Fitting a minibinder to a STAS domain

A tyrosine, flanked on its helix by threonines, stood out on the helical surface of the target, a STAS domain-containing protein from Actinomycetota. A 63-residue minibinder was modelled against this surface. Every structure below was computed rather than measured, and every gain, loss or lack of change in binding was likewise a computational estimate.

Target sequence: MNVIESAIGGVPLVVVEGDLDYSSKQEARDAVGEIFQGPFPPTSLLFDLTDCTFLDSGGLGVLLYALAQLPDHGWLGIIGASAGTNRVLTYTGFLDHERVRFFSSRSDAAATLAREKKLLQTRDRERMK

Starting binder sequence: SIFEELRRLIASGDLRIIREAFRLFAEYYVRVYKDGEATDEEMEEMEELLEEILEAIFRRASQ

Predicted structure:
Amino acid sequence: MNVIESAIGGVPLVVVEGDLDYSSKQEARDAVGEIFQGPFPPTSLLFDLTDCTFLDSGGLGVLLYALAQLPDHGWLGIIGASAGTNRVLTYTGFLDHERVRFFSSRSDAAATLAREKKLLQTRDRERMK
Amino acid sequence: SIFEELRRLIASGDLRIIREAFRLFAEYYVRVYKDGEATDEEMEEMEELLEEILEAIFRRASQ
Repeated sequence: MNVIESAIGGVPLVVVEGDLDYSSKQEARDAVGEIFQGPFPPTSLLFDLTDCTFLDSGGLGVLLYALAQLPDHGWLGIIGASAGTNRVLTYTGFLDHERVRFFSSRSDAAATLAREKKLLQTRDRERMK
Repeated sequence: SIFEELRRLIASGDLRIIREAFRLFAEYYVRVYKDGEATDEEMEEMEELLEEILEAIFRRASQ
């Protein structure tokens, strides 16, 4: 399993390549921990599971750990995956959590976040008046 | 205990009840991490319970 850190729309992104499972969960958990141990812990985090080939209870544990690191007003975003991985997320009800967001692709996430940023900029400009 | 309650819900055999057990487990897991109170033993027990919930969900969802 490879974990690559990046960002979309200013939101940190953890890219998972390969299995996110019991045997690989510690590496992913460490990557999340490092993000939140920095001087500017984020309020939201994205996991890109597009190239994630397998997800089990160990992997769900990592996603729950990430959700726990976020503040109550923050959210965890999941970017789409194989049919099998999406089935795990759907059947467990993980995606029903009010602080969990789903995006079908990086493009979907980027477009959504850009639109939200513009809406916030409009509000901020109005409040300055 | 929350673990005994969750295991009782899993034992119901009803997928709707077992998914509710997962929702309750997820909320408890997040709270325990935020409070910083879980021991290594409690974390291991939570991971075992997560496996039990997942297995129960998939066993029922395949029917």

That tyrosine was the target's Y91. Its site also offered nonpolar side chains (L60, L64, L67, V88, F94) and charged ones (K25, R29, D72, R87, D96). The binder met them with its second helix, including positions 19 to 34, and its third, including positions 43 to 62. Each trial mutated the baseline, meaning the best design so far.

Trial 1 introduced F58L, and binding was predicted to improve greatly. On the third helix, phenylalanine had rested against the target's R87, V88 and Y91. Leucine only grazed V88 and Y91, while the binder's L54 gained contact with V88. The smaller side chain may have let the helix settle more comfortably. This design became the baseline.

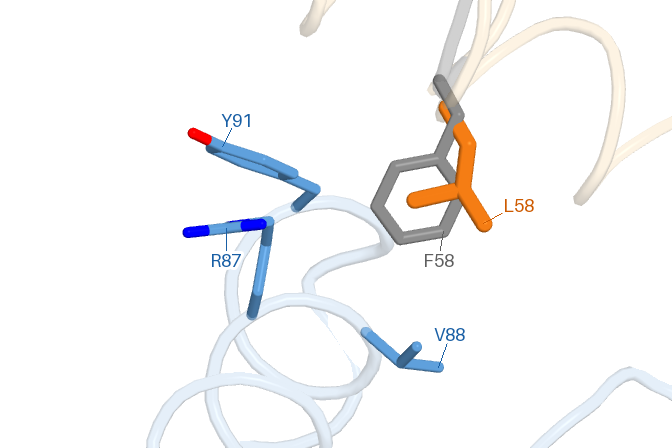
F58L beside target R87, V88 and Y91, with the old side chain gray, the new one orange and target residues blue. These views use one predicted model apiece and draw its polar contacts as dashes; the text goes by what most predictions agree on, which may be fewer bonds.

For L50Q, in trial 2, the prediction was a large reduction in binding. Leucine had lain against the target's S57, L60 and L64, whereas glutamine kept only L64. A polar amide was probably a poor cover for this largely nonpolar patch, and the baseline stood.

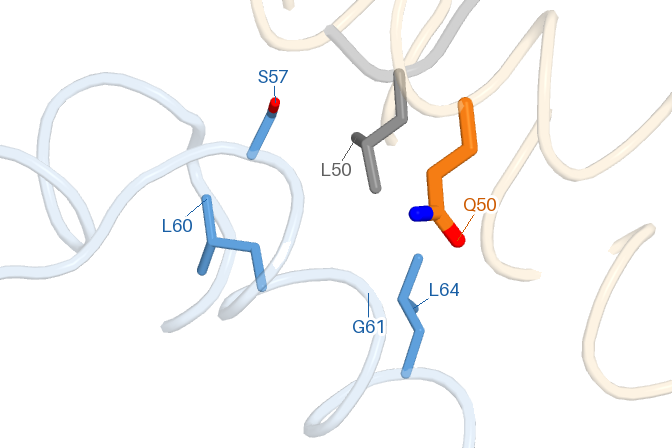
L50Q with target S57, L60, G61 and L64.

In trial 3, L50K/E51I/I57V was predicted to make the binder hold the target far less well. No reliable bound arrangement emerged, so new contacts could not be read. The discarded variant had placed a charge at the position facing the target's L60, removed an acid beside S57 and shortened a side chain touching Y91 and T92.

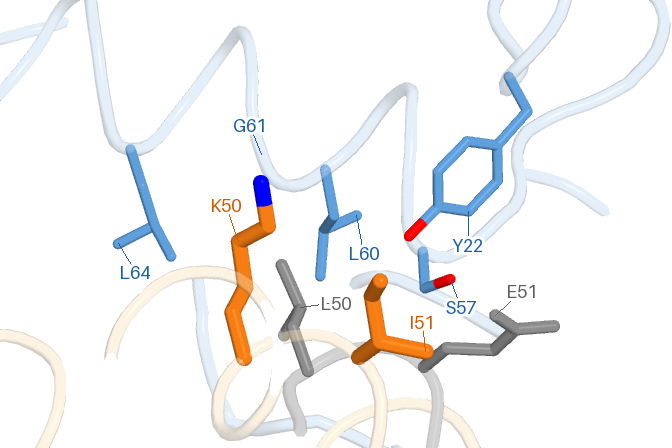
L50K and E51I near target Y22, S57, L60 and L64.

With R19W/I57L, in trial 4, predicted binding suffered severely, and the baseline was kept. Arginine had hydrogen-bonded to the target backbone at T90 and Y91 and formed a salt bridge with D96. Tryptophan could not supply that charge, and leucine altered the branching next to Y91 and T92. The complex was too uncertain to show which mattered.

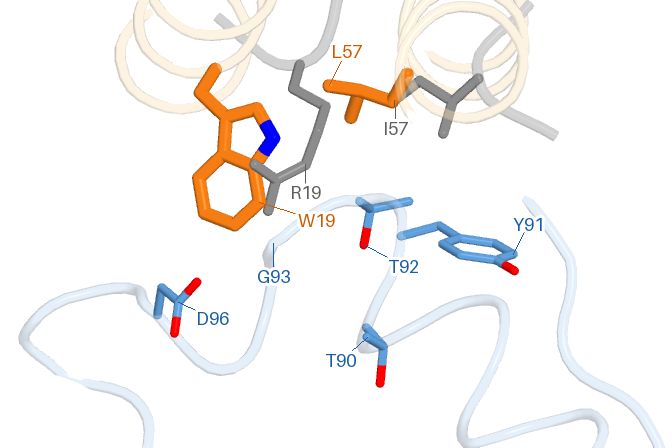
R19W and I57L near target T90, Y91, T92 and D96.

Trial 5 examined V30I/R59E, and the computed verdict was enhanced binding. On the second helix, valine had touched the target's A68, and the longer isoleucine reached L67 as well. Position 59 had no lasting target contact before or after. Better nonpolar filling was a plausible explanation, although the charge reversal could also have contributed. Both mutations were carried forward.

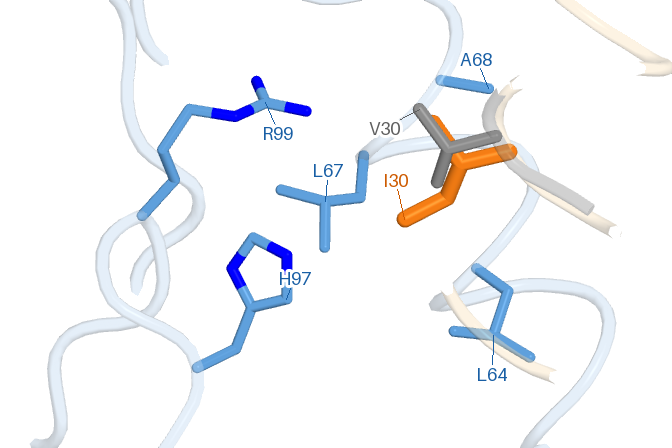
V30I with target L64, L67 and A68.

F22L/Y29H/E51Q, in trial 6, was expected to make the binder much weaker, and was set aside. It removed a phenyl ring from the target's T92 and F94, put a smaller, more polar ring at the position facing L64, and neutralized the acid by S57. Lost nonpolar surface was a possible cause, but the model gave no dependable placement to check.

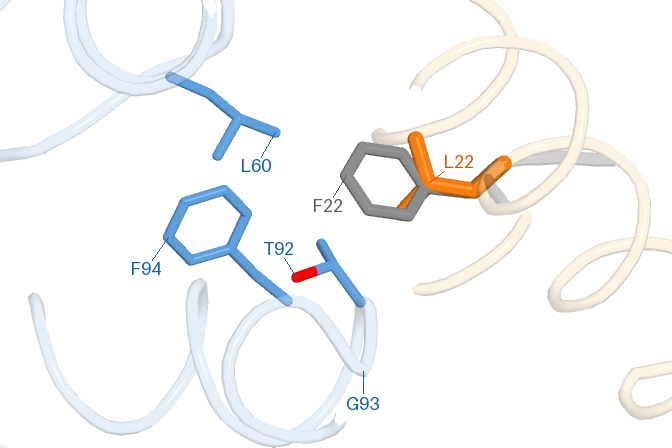
F22L near target L60, T92 and F94.

As for F22W/A26L/E51R in trial 7, predicted binding fell sharply. Tryptophan reached the target's L60 and hydrogen-bonded to the T92 backbone, but gave up F94. Leucine pressed on L64, which alanine had only brushed, and arginine stayed against S57. The binder's R19 also lost its salt bridge to D96. The added bulk may have displaced the second helix, and the baseline remained.

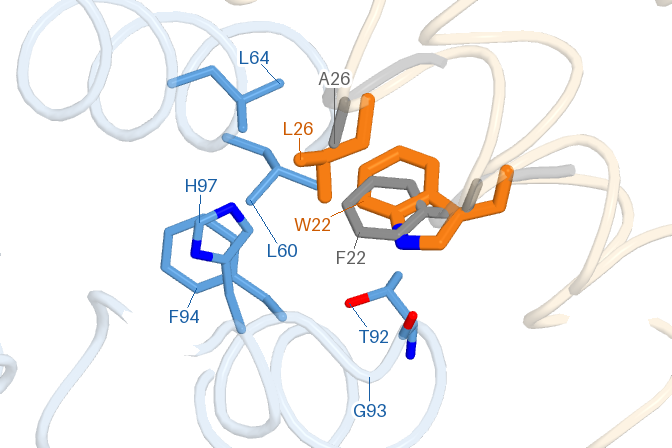
F22W and A26L with target L60, L64, T92 and F94.

Trial 8 tested Y33M/K34W/L54D, and the predicted effect was a steep drop in binding. Methionine kept contact with the target's Y65 but lost tyrosine's hydrogen bond to R29. Tryptophan traded lysine's salt bridge with D72 for contact with L70 and P71. Aspartate paired with R87 but left V88 and D56. Replacing a well-packed leucine with a charge was probably costly, though not separable from the rest. None was kept.

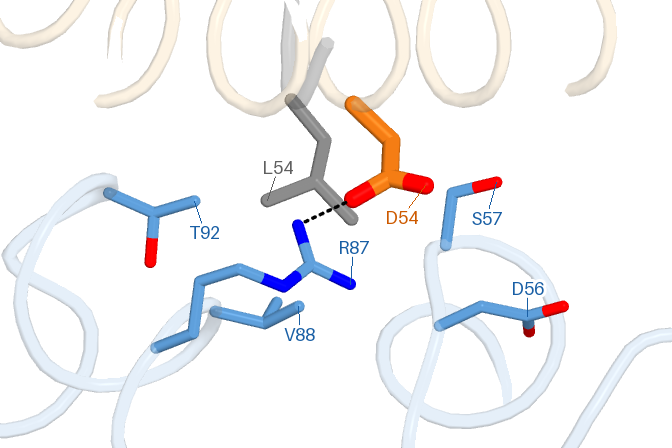
L54D with target D56, S57, R87 and V88.

In trial 9, R19Q/M43E/E51D was predicted to make the binder bind better. Glutamine retained the hydrogen bond to the target's Y91 backbone without the D96 salt bridge. Glutamate paired with the target's R29, where methionine had made no stable contact, and the shorter aspartate hydrogen-bonded to S57. The binder's F25 and A26 also settled on L64, and its Y29 bonded to the G61 backbone. Well-matched polar groups seemed to help, and all three mutations entered the baseline.

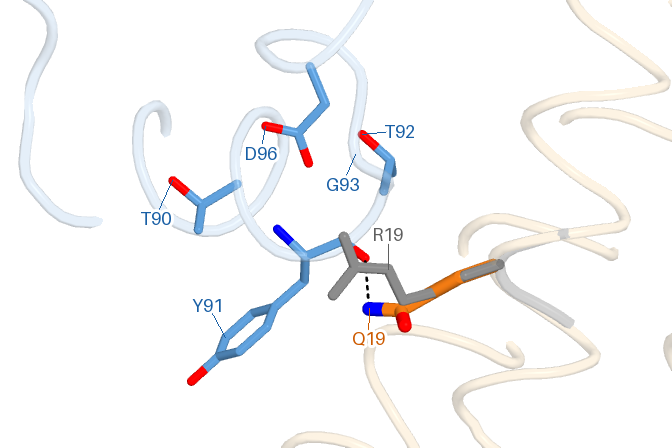
R19Q with target T90, Y91 and D96.

With A26L/L50Q, in trial 10, binding was computed to suffer badly. Leucine at 26 shifted contact from the target's L64 to L67 and H97. Glutamine at 50 formed hydrogen bonds with S57 but left L60, and the binder's F25 came away from L64. As in trial 2, a polar side chain seemed unable to replace leucine's packing, even with bonding partners. The baseline was unchanged.

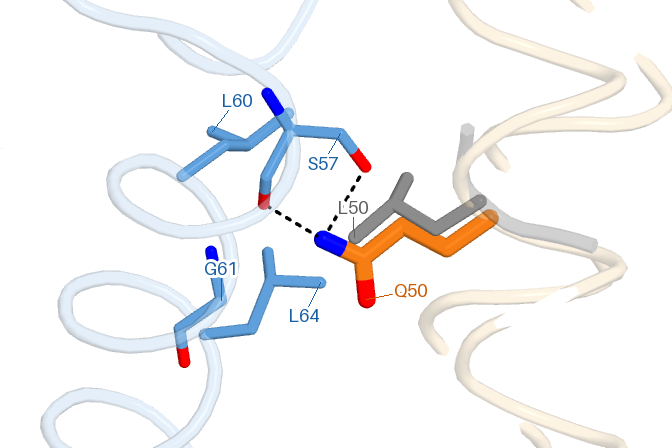
L50Q with target S57, L60 and L64.

For A26Q/I57L/L58I, in trial 11, the forecast was reduced binding. Glutamine added the target's H97 to the L64 contact. Leucine at 57 kept T92 but lost Y91, and isoleucine at 58 only skimmed Y91. Even a swap between isomers could thus have loosened the fit around the tyrosine, although position 26 might have shared the blame. These mutations were dropped.

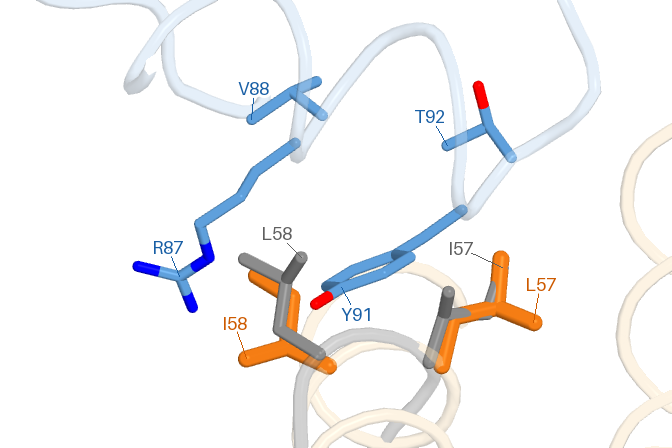
I57L and L58I with target V88, Y91 and T92.

Y33M/E47D/L49V, in trial 12, gave a binder predicted to hold the target better. Methionine stayed on the target's Y65 and let go of R29, aspartate preserved the salt bridge with K25, and position 49 remained out of steady contact. The binder's K34 no longer lay near the like-charged R99, but the contacts offered no clear explanation. This became the baseline, suggesting that Y33M had not been the main problem in trial 8.

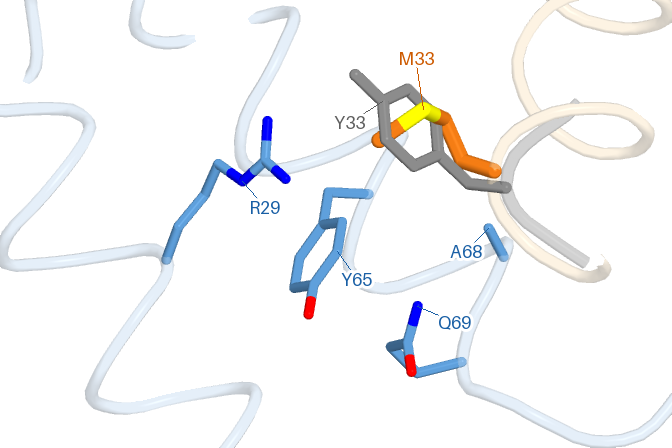
Y33M with target R29, Y65 and A68.

When trial 13 introduced L50A/L54R, predicted binding declined greatly. Alanine barely reached the target's S57, and arginine kept D56 and V88 but lost S57. Both leucines had touched L60, and neither replacement did. Uncovering this nonpolar side chain was a likely cause, and the leucines were retained.

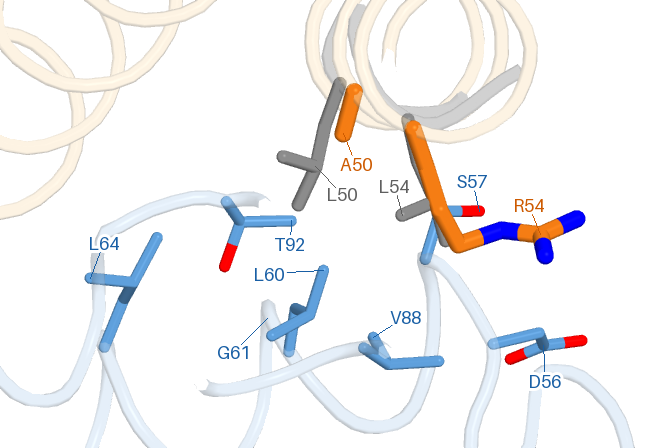
L50A and L54R with target D56, S57, L60 and V88.

Trial 14 examined F22L/E43R/L50R, for which the prediction was much poorer binding. Leucine at 22 lost the target's F94, and arginine at 43 gave up the salt bridge with R29. Arginine at 50 left L60 and approached the target's K25, whose salt bridge with the binder's D47 disappeared. Positive charges appeared ill suited to this basic edge, and the baseline stood.

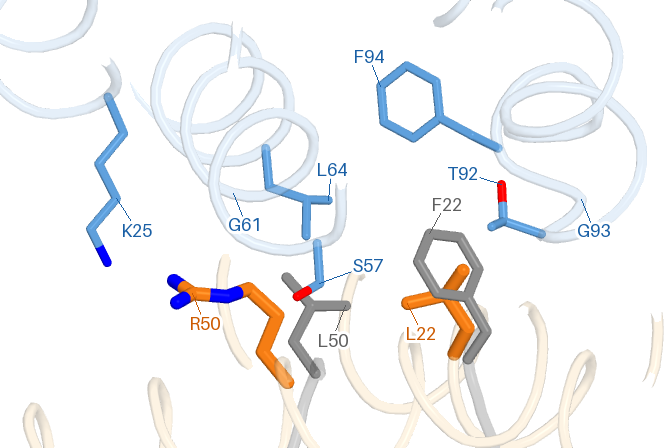
L50R and F22L with target K25, L64, T92 and F94.

In trial 15, M33W/I57F/L58W was expected to make the binder far weaker. The rings at 33 and 57 kept the old partners, the target's Y65, Y91 and T92. Tryptophan at 58 pressed on R87, V88 and Y91, and the binder's L54 lost V88. This reversed the pattern of trial 1, again suggesting crowding by a ring at 58. The variant was discarded.

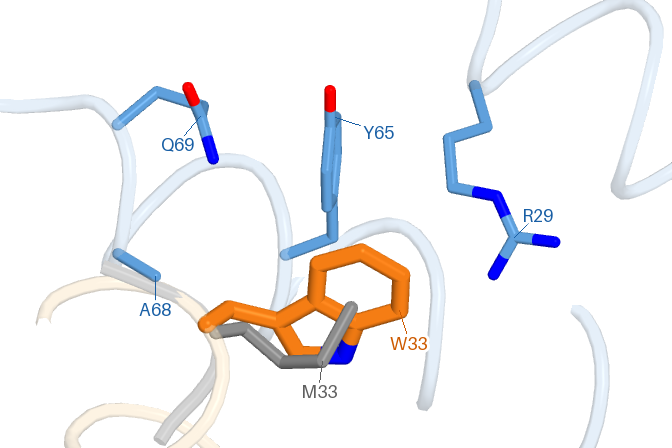
M33W with target R29, Y65 and A68.

With Y29F, in trial 16, predicted binding was essentially unaffected. Removing the hydroxyl eliminated the hydrogen bond to the target's G61 backbone, but the ring still lay on L64 and Y65. That bond therefore seemed to add little. The baseline kept tyrosine.

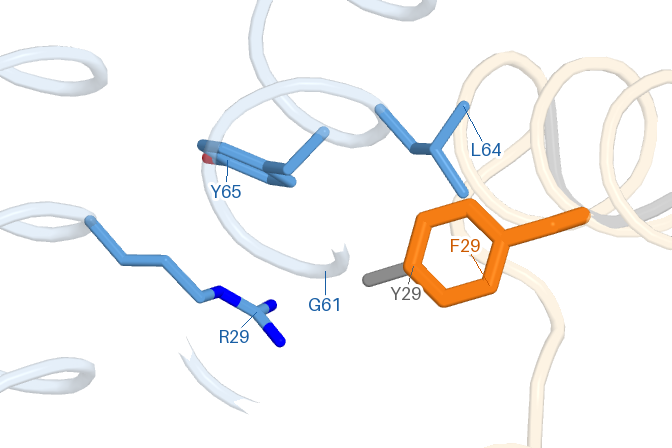
Y29F with target G61, L64 and Y65.

For K34V/L58D, in trial 17, the computed result was a large loss of binding. Valine lacked lysine's salt bridge with the target's D72 and its hydrogen bond to the L70 backbone, and scarcely touched A68. Aspartate paired with R87, but put a charge at a position bordering V88 and Y91. Either change could have outweighed the new salt bridge, and neither was adopted.

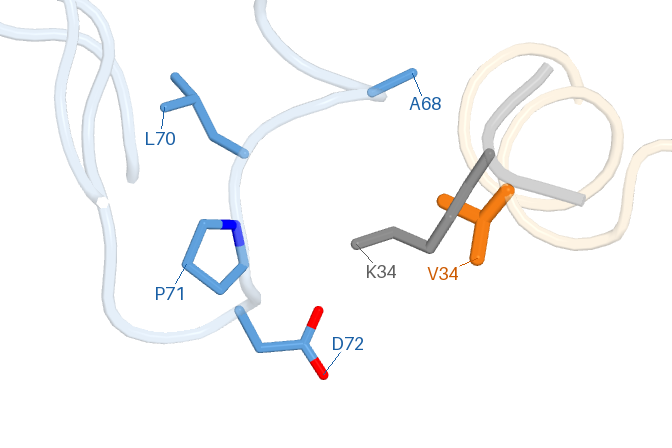
K34V with target A68, L70 and D72.

F25Y/L50E/S62L, in trial 18, was predicted to make the binder bind less well. Tyrosine kept the contact with the target's L64, and position 62 merely exchanged a glancing touch on R87 for one on Y91. Glutamate left L60 and only brushed the target's Y22, S57 and G61. Losing leucine at 50 was again the likeliest cause, and the baseline held.

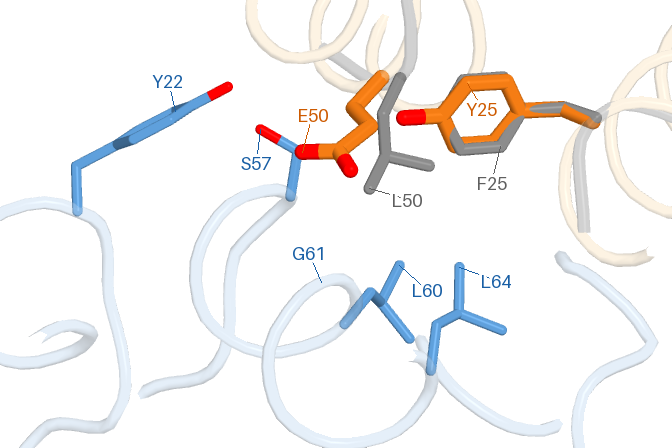
L50E and F25Y with target S57, L60 and L64.

With E4D/I18Q, in trial 19, predicted binding stayed about the same. Neither position, on the first and second helices respectively, had steady contact with the target before or after, which probably explained the indifference. The baseline was retained.

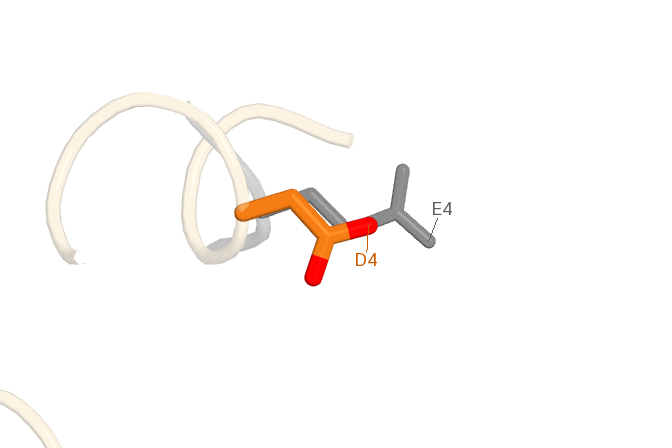
E4D, with no target residue close enough to be drawn.

The best design overall came from trial 12 and carried R19Q/V30I/Y33M/M43E/E47D/L49V/E51D/F58L/R59E. It was predicted to bind far better than the starting design, with a confidently modelled interface.

Final binder sequence: SIFEELRRLIASGDLRIIQEAFRLFAEYYIRVMKDGEATDEEEEEMDEVLDEILEAILERASQ

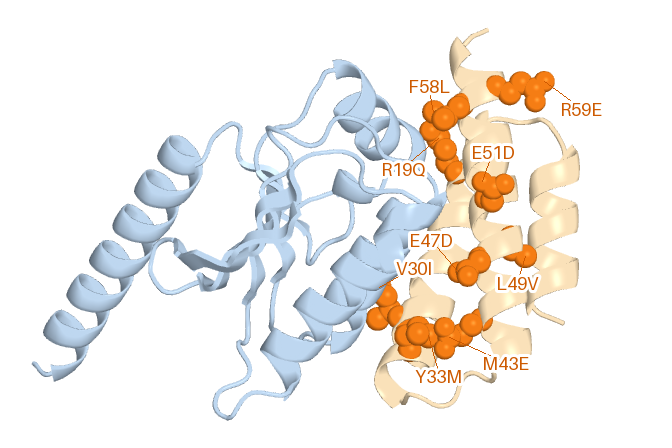
The final complex, with the target pale blue, the binder pale orange and side chains that differ from the start as orange spheres.

The predictions favored a nonpolar core of carefully sized side chains. On the binder's third helix, this meant L50 and L54 over the target's L60, I57 against Y91 and T92, and leucine rather than a ring at 58. On the second helix, it meant F22 against T92 and F94, F25 and a small A26 on L64, tyrosine or phenylalanine at 29, I30 against L67 and A68, and M33 on Y65. Only the preferences at 29, 50 and 58 were tested by single mutations, so the others were less certain.

Around that core, the predictions favored matched polar partners: binder E43 and D47 for the target's R29 and K25, K34 for D72, D51 for S57, and Q19 for the Y91 backbone. They argued against polar, charged or very small residues at 50, charges at 54 and 58, extra bulk at 22, 26, 57 and 58, and positive charges facing the target's K25 and R29. In these models, a new hydrogen bond or salt bridge did not rescue a design that had given up its nonpolar cover of L60 or V88.